The target was dihydrofolate reductase from Spiroplasma.

Target sequence: MISFLWAQTESGIIGKDNQLPWNIKEEMQHFINYTKGKTVLMGRNTWESLSVKPLPNRKNILITSRKLEKSYNNLEISKNLKEILEKYKSTNEELVVIGGSQIYSTAFDYADKLVISVIKEEYQGDKYAPKWDKNDFNLTKEENYKEFTVYYYERY

Starting nanobody, numbered sequentially along the chain: QLQLVESGGGLVQAGGSMRLSCAASRNEDLFGIGWHRQAPGKQRELVAEIFDDDIDYADSVKGRFTISRDNTKNTVYLQMNSLKVEDTAVYYCAAARSAFSKRYWGQGTQVTVSS

Folding the sequences together gives this model.
Amino acid sequence: MISFLWAQTESGIIGKDNQLPWNIKEEMQHFINYTKGKTVLMGRNTWESLSVKPLPNRKNILITSRKLEKSYNNLEISKNLKEILEKYKSTNEELVVIGGSQIYSTAFDYADKLVISVIKEEYQGDKYAPKWDKNDFNLTKEENYKEFTVYYYERY
Amino acid sequence: QLQLVESGGGLVQAGGSMRLSCAASRNEDLFGIGWHRQAPGKQRELVAEIFDDDIDYADSVKGRFTISRDNTKNTVYLQMNSLKVEDTAVYYCAAARSAFSKRYWGQGTQVTVSS
Repeated sequence: MISFLWAQTESGIIGKDNQLPWNIKEEMQHFINYTKGKTVLMGRNTWESLSVKPLPNRKNILITSRKLEKSYNNLEISKNLKEILEKYKSTNEELVVIGGSQIYSTAFDYADKLVISVIKEEYQGDKYAPKWDKNDFNLTKEENYKEFTVYYYERY
Repeated sequence: QLQLVESGGGLVQAGGSMRLSCAASRNEDLFGIGWHRQAPGKQRELVAEIFDDDIDYADSVKGRFTISRDNTKNTVYLQMNSLKVEDTAVYYCAAARSAFSKRYWGQGTQVTVSS
């Protein structure tokens, strides 16, 4: 089963200069709580943006053709995004795609669930959430916080 | 801006113990905080880090070093036991405000383990 997890402004911004434009503690806590104990998948730019890598207590999958300069525990490196996605599509184990924008766009047709934080304040940025059709997904849950709202979608 | 101040370094004999402290200058909104070290001629490496509720240790220090946090004082500690000559390094405190933010670094404190 494949979930996509991201945070965006209402205008669709997900990043600026390979960083988050905002610093919202509760949203970061939501990200940590959702991903803990699961497998996370990311591209190279998202990997390089992590302040702590690999994310502890999670299996990390990095999609890249480049060799890393050092080895890491709990890290799998793959050149083949489609192979990883097809593996998890056929299992009950949850794969959480955590970015970045190109990985979201490329992998979108594999998403069974979307978990989207919408930040209430606007920010400027240079990376965008994938374009997607809300008619393809059922909104199953909303969680409202002071600075953001989390929307849970499931593909029909 | 966020400042990190290390203390507790110095000279110690192999087999001994030492405790490092790191005080953060601002409130408790730190996402990750911990210790890295750089031995002469080597790259800086992770030693121990508290990331939210999780703790990560380098394999070389597991069972010998313990990281802990005092939230009332915005302070993190590294208890180092069974010290070895290869533990000799400059130890740096490092902190981050989120999983995707830049990391802040202290000035470092020298730890020297003699045989």

All structures and changes in binding described here were computed, and none was measured.

The first variant combined D29Y in CDR1 with D54S in CDR2, and its predicted binding was stronger than that of the start. Binder D29 had formed a salt bridge with target K25; the tyrosine instead lay against K25 and M28 and made a backbone hydrogen bond with N23. Binder S54 kept the hydrogen bond to target N57 but gave up a salt bridge with K36. Elsewhere, binder F100 gained a main-chain hydrogen bond with target L20, and binder D52 lost its bond to target Q29. Both mutations were carried forward, although this comparison could not separate their effects.

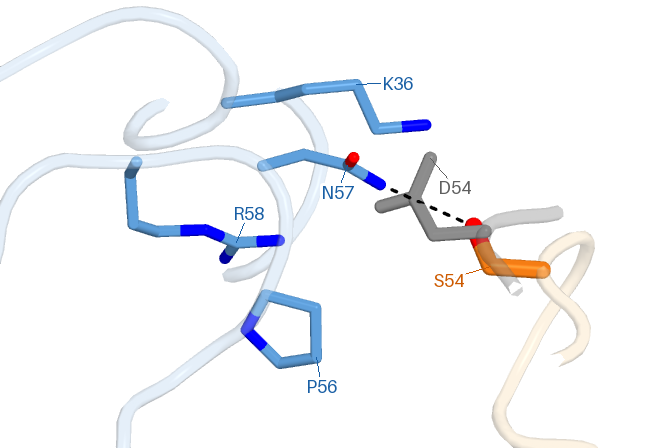
D54S is shown near target K36, P56, N57 and R58, with the old side chain gray, the new one orange and target residues blue. Each close-up shows one of several predicted models, with close polar atoms joined by dashes; the text follows the consensus of the predictions, so the two can differ.

Y29F left predicted affinity about the same. Phenylalanine still rested on target K25, though without the contacts to N23 and M28. An aromatic ring beside the lysine's hydrocarbon stem may therefore have mattered more than the hydroxyl. Y29 stayed.

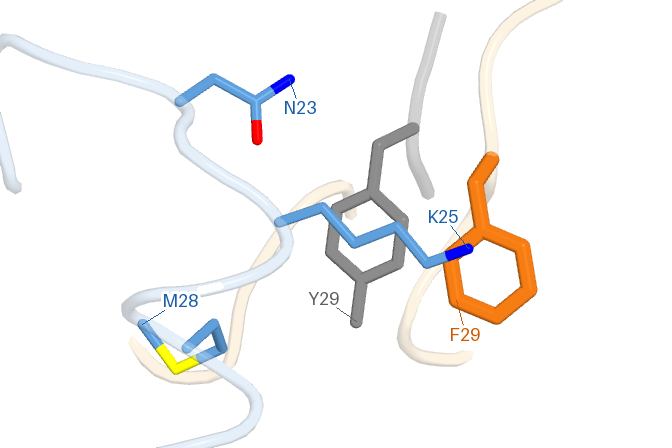
Y29F is shown beside target N23, K25 and M28.

A variant carrying F31A, A99P and R103D was expected to be a weaker binder than the best design so far. Binder F31 had packed against target M28 and I32, whereas alanine only grazed I32. In CDR3, P99 kept the main-chain bond to target S51 and added contacts with target F31 and L55, but D103 lost the arginine's hydrogen bond to the S51 backbone. The bond between binder F100 and target L20 also disappeared. The loss could not be assigned to one mutation, and the set was dropped.

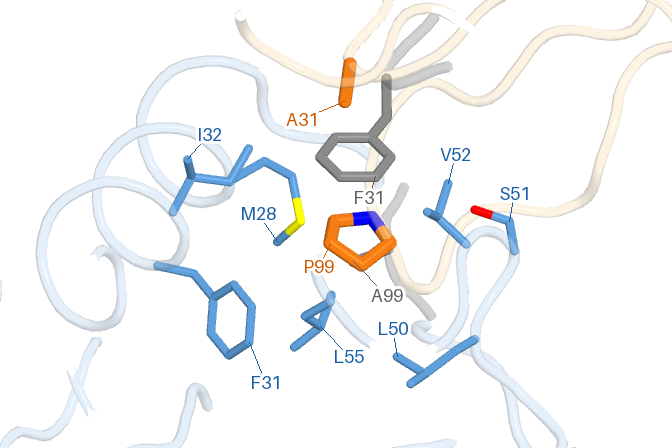
Binder mutations A99P and F31A are shown among target M28, F31, I32, S51 and L55.

With A99G and F100N together, predicted binding was far weaker. Binder A99 and F100 had made main-chain hydrogen bonds with target S51 and L20, respectively, and the phenyl ring had sat among target L20, F31, T46 and L50. The variant could not be placed reliably on the target, so its contacts were unknown. A small polar amide would plausibly fill that largely hydrophobic pocket poorly, and glycine could have loosened the loop. Neither mutation was kept.

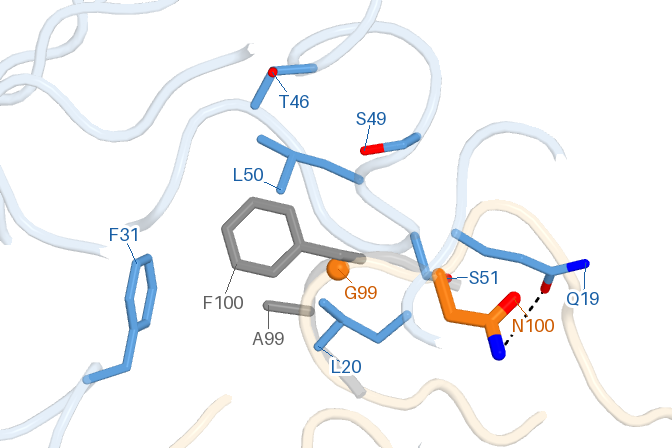
F100N and A99G are shown with target L20, F31, T46, L50 and S51.

S98T made no appreciable difference to predicted binding. Threonine preserved the serine's contact with target M28 and its backbone hydrogen bond with S51, and also reached L20 and N23. The extra packing brought no evident benefit, and S98 remained.

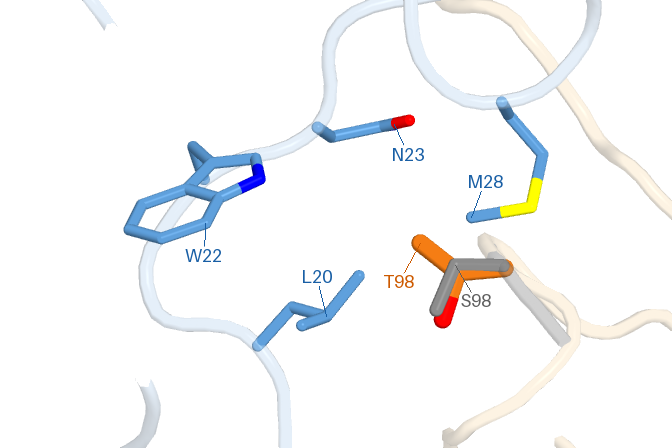
S98T is shown near target L20, W22, N23 and M28.

F31A, this time alone, was expected to help. The binder's ring had pressed against target M28 and I32, while alanine scarcely reached M28; in CDR2, S54 gained a contact with target P56. Lost packing does not readily explain a gain, but removing the bulk may have let the loops settle more comfortably. The result also pointed to A99P, R103D or their combined context as the source of the earlier triple variant's loss. A31 joined the best design so far.

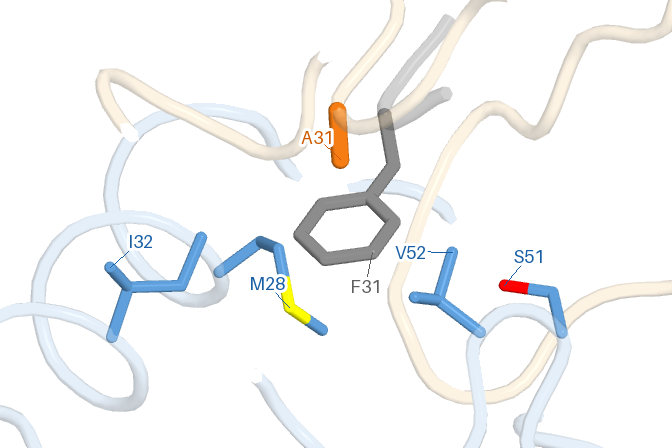
Binder mutation F31A is shown beside target M28, I32, S51 and V52.

Predicted affinity was essentially unchanged by A96S. The alanine had only brushed target S51, and serine formed a hydrogen bond with it. Such a bond may merely repay the cost of taking both partners away from water. A96 was retained.

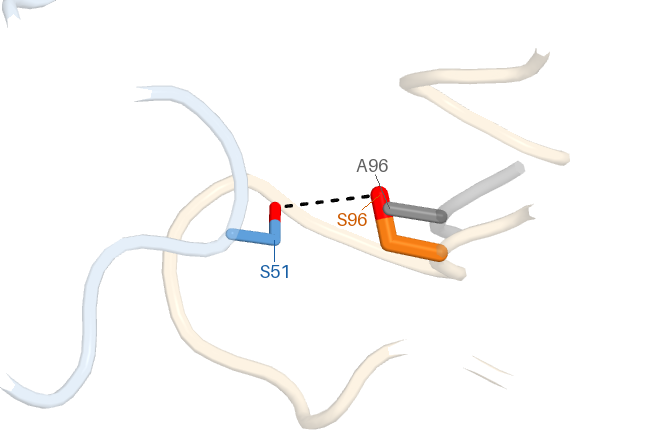
A96S is shown next to target S51.

The R103F variant was expected to bind about as well as the best design so far. Arginine had both packed against target S51 and hydrogen-bonded to its backbone, and phenylalanine kept only the packing. That bond thus seemed dispensable when another large side chain took the arginine's place. R103 stayed.

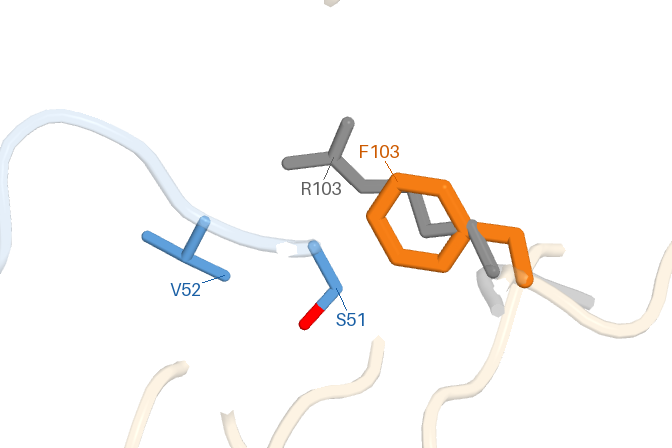
R103F is shown with target S51 and V52.

Y29D restored the starting residue, and predicted affinity was much lower. Aspartate still touched target K25 and recovered the salt bridge, but lost the packing on M28. A new backbone hydrogen bond between binder S101 and target S51 did not compensate. Together with the tolerance for phenylalanine, this suggested that an aromatic ring suited the site better than a small charged group, which is costly to strip of water. Y29 was kept.

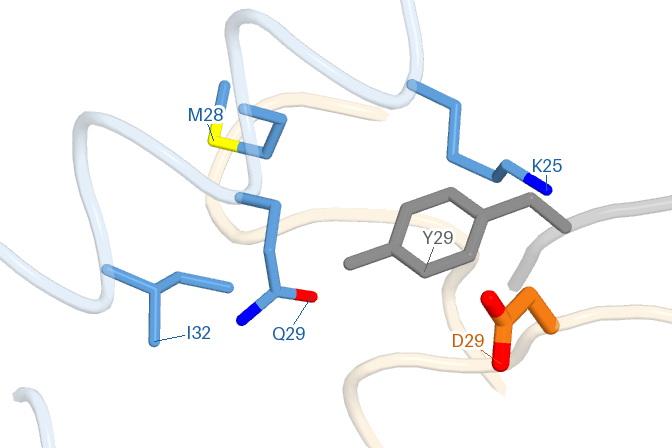
Y29D is shown near target K25, M28, Q29 and I32.

G32L, in CDR1, gave stronger predicted binding. Glycine had made no lasting contact with the target, whereas leucine lay against target S51 and V52, while binder E49 lost its own contact with V52. The nonpolar side chain probably filled space beside this target loop. L32 was carried forward.

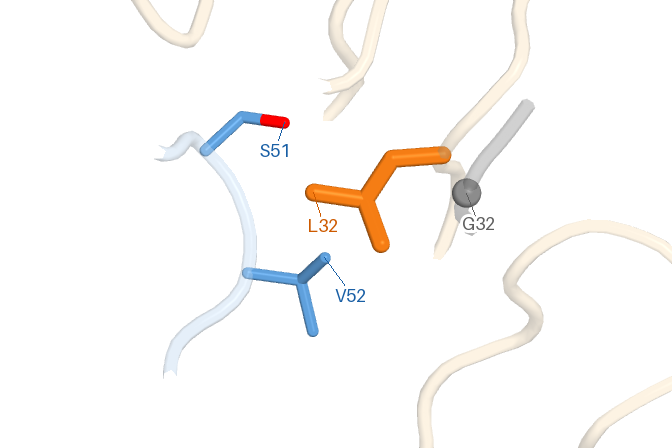
G32L is shown beside target S51 and V52.

The combination of L32I, S98P and A99V was expected to hurt considerably. Isoleucine touched the same target residues as leucine, and P98 kept contact with target M28 and S51 while reaching target I32. V99 packed against target F31 and L50 but lost the alanine's hydrogen bonds with S51. Meanwhile binder F100 lost contact with that same F31 and L50, as though valine had displaced it from its pocket. Binder Y29 shifted from target M28 to I32, and new hydrogen bonds from binder D53 and R97 did not offset the changes. No single mutation could be blamed, and all were discarded.

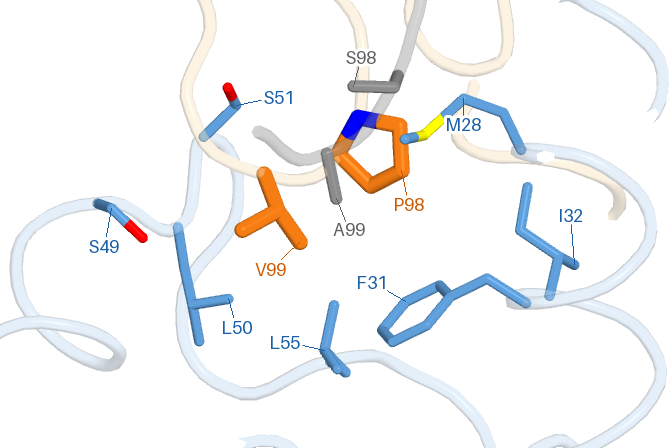
S98P and A99V are shown with target M28, F31, I32, L50 and S51, with the old binder laid onto the new pose.

After K102R, predicted binding stayed level. Both side chains lay against target Q19, and the backbone hydrogen bond with it persisted, as might be expected when one long cation replaces another. Arginine was not adopted.

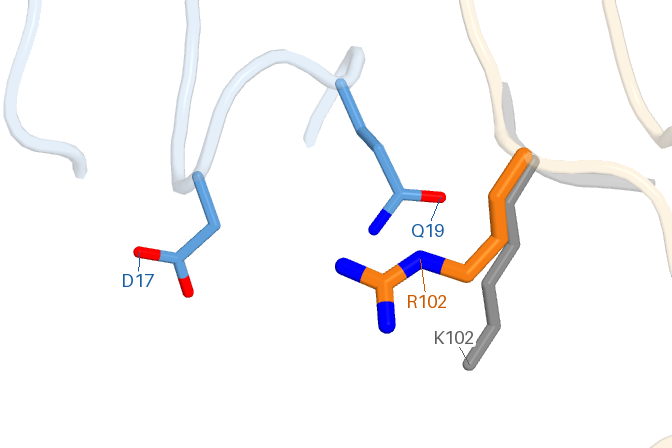
K102R is shown near target D17 and Q19.

F51M, in CDR2, produced a variant expected to be a far weaker binder. The phenyl ring had spanned target I32, V52, L55 and P56, but methionine reached only L55 and P56. The binder also lost the D52 salt bridge to target K36, the S54 contact with P56 and the F100 main-chain bond with L20. A broad, rigid ring apparently braced the interface in a way that a flexible hydrophobic chain could not. F51 remained.

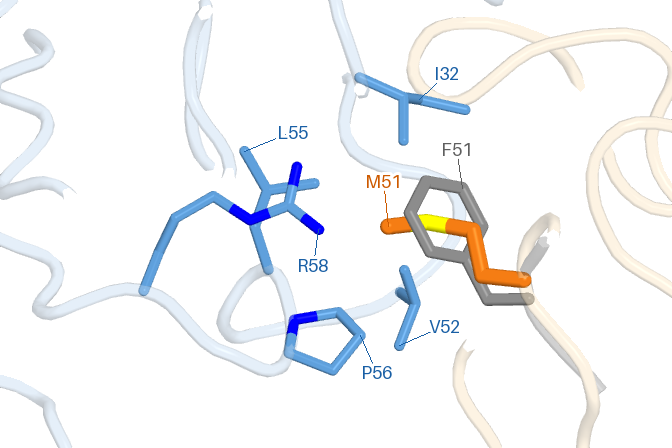
F51M is shown among target I32, V52, L55, P56 and R58.

When I33M, S54N and K102N were introduced together, predicted affinity was higher. Binder residue 33 made no persistent target contact before or after. N54 rested on target P56 as serine had, and N102 kept the lysine's packing and backbone hydrogen bond with target Q19. The contacts did not explain the gain or single out a mutation. All three entered the best design so far.

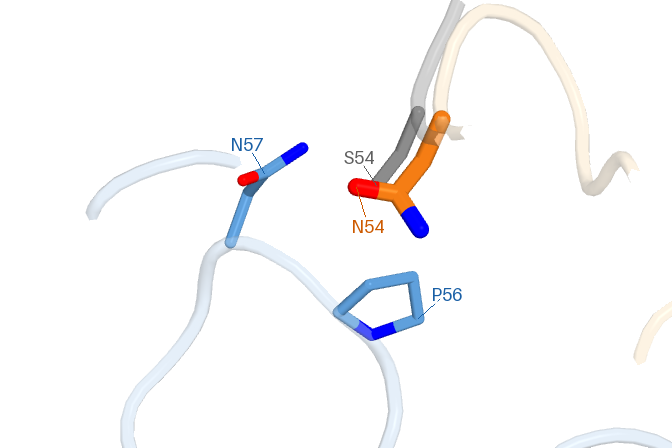
S54N is shown beside target P56 and N57.

N54H was expected neither to help nor to hurt. Histidine lay against target P56 just as asparagine had, suggesting some freedom of shape at this position. N54 was retained.

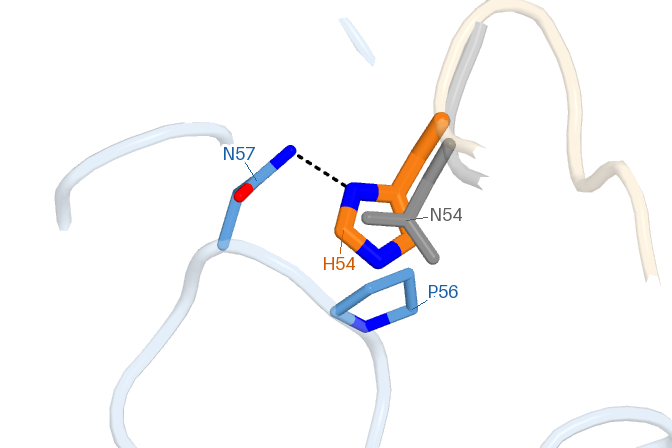
N54H is shown with target P56 and N57.

The best design overall was the one completed by I33M, S54N and K102N. It differed from the start by D29Y, F31A, G32L, I33M, D54N and K102N. Its predicted binding was far stronger than that of the start, and its interface was modelled with confidence.

Final sequence: QLQLVESGGGLVQAGGSMRLSCAASRNEYLALMGWHRQAPGKQRELVAEIFDDNIDYADSVKGRFTISRDNTKNTVYLQMNSLKVEDTAVYYCAAARSAFSNRYWGQGTQVTVSS

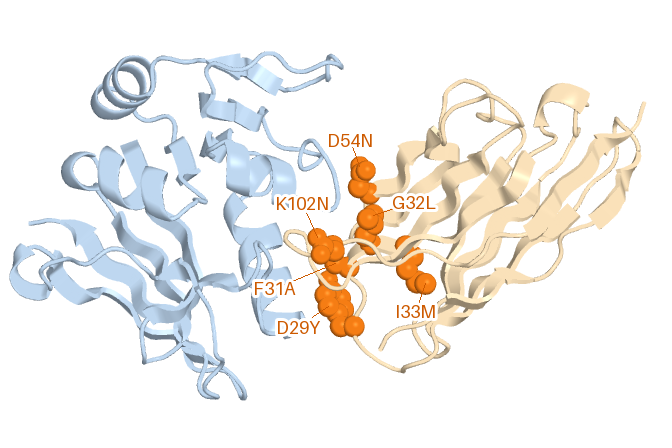
The whole final complex is shown with the target pale blue, the binder pale orange and the side chains that differ from the start as orange spheres.

Against this target, the predictions favored an aromatic residue in each binding loop: tyrosine or phenylalanine at binder position 29 against target K25, F51 across target I32, V52, L55 and P56, and F100 in the pocket of target L20, F31, T46, L50 and I98. The case for F100 rested on its contacts and on a double mutation. The predictions also preferred a small alanine at binder position 31 and a leucine at 32, beside target S51. Around these residues, binder S98 and A99 held target S51 through backbone hydrogen bonds, and the acidic D52 and D53 paired with target K36. Binder positions 54, 96, 102 and 103 tolerated some variation, as did 98 with threonine.

The predictions disfavored aspartate at binder position 29, methionine at 51, and every combination that replaced A99, whether with glycine, proline or valine. Overall, they rewarded well-fitted nonpolar surfaces and an undisturbed CDR3 tip more than an added salt bridge or hydrogen bond.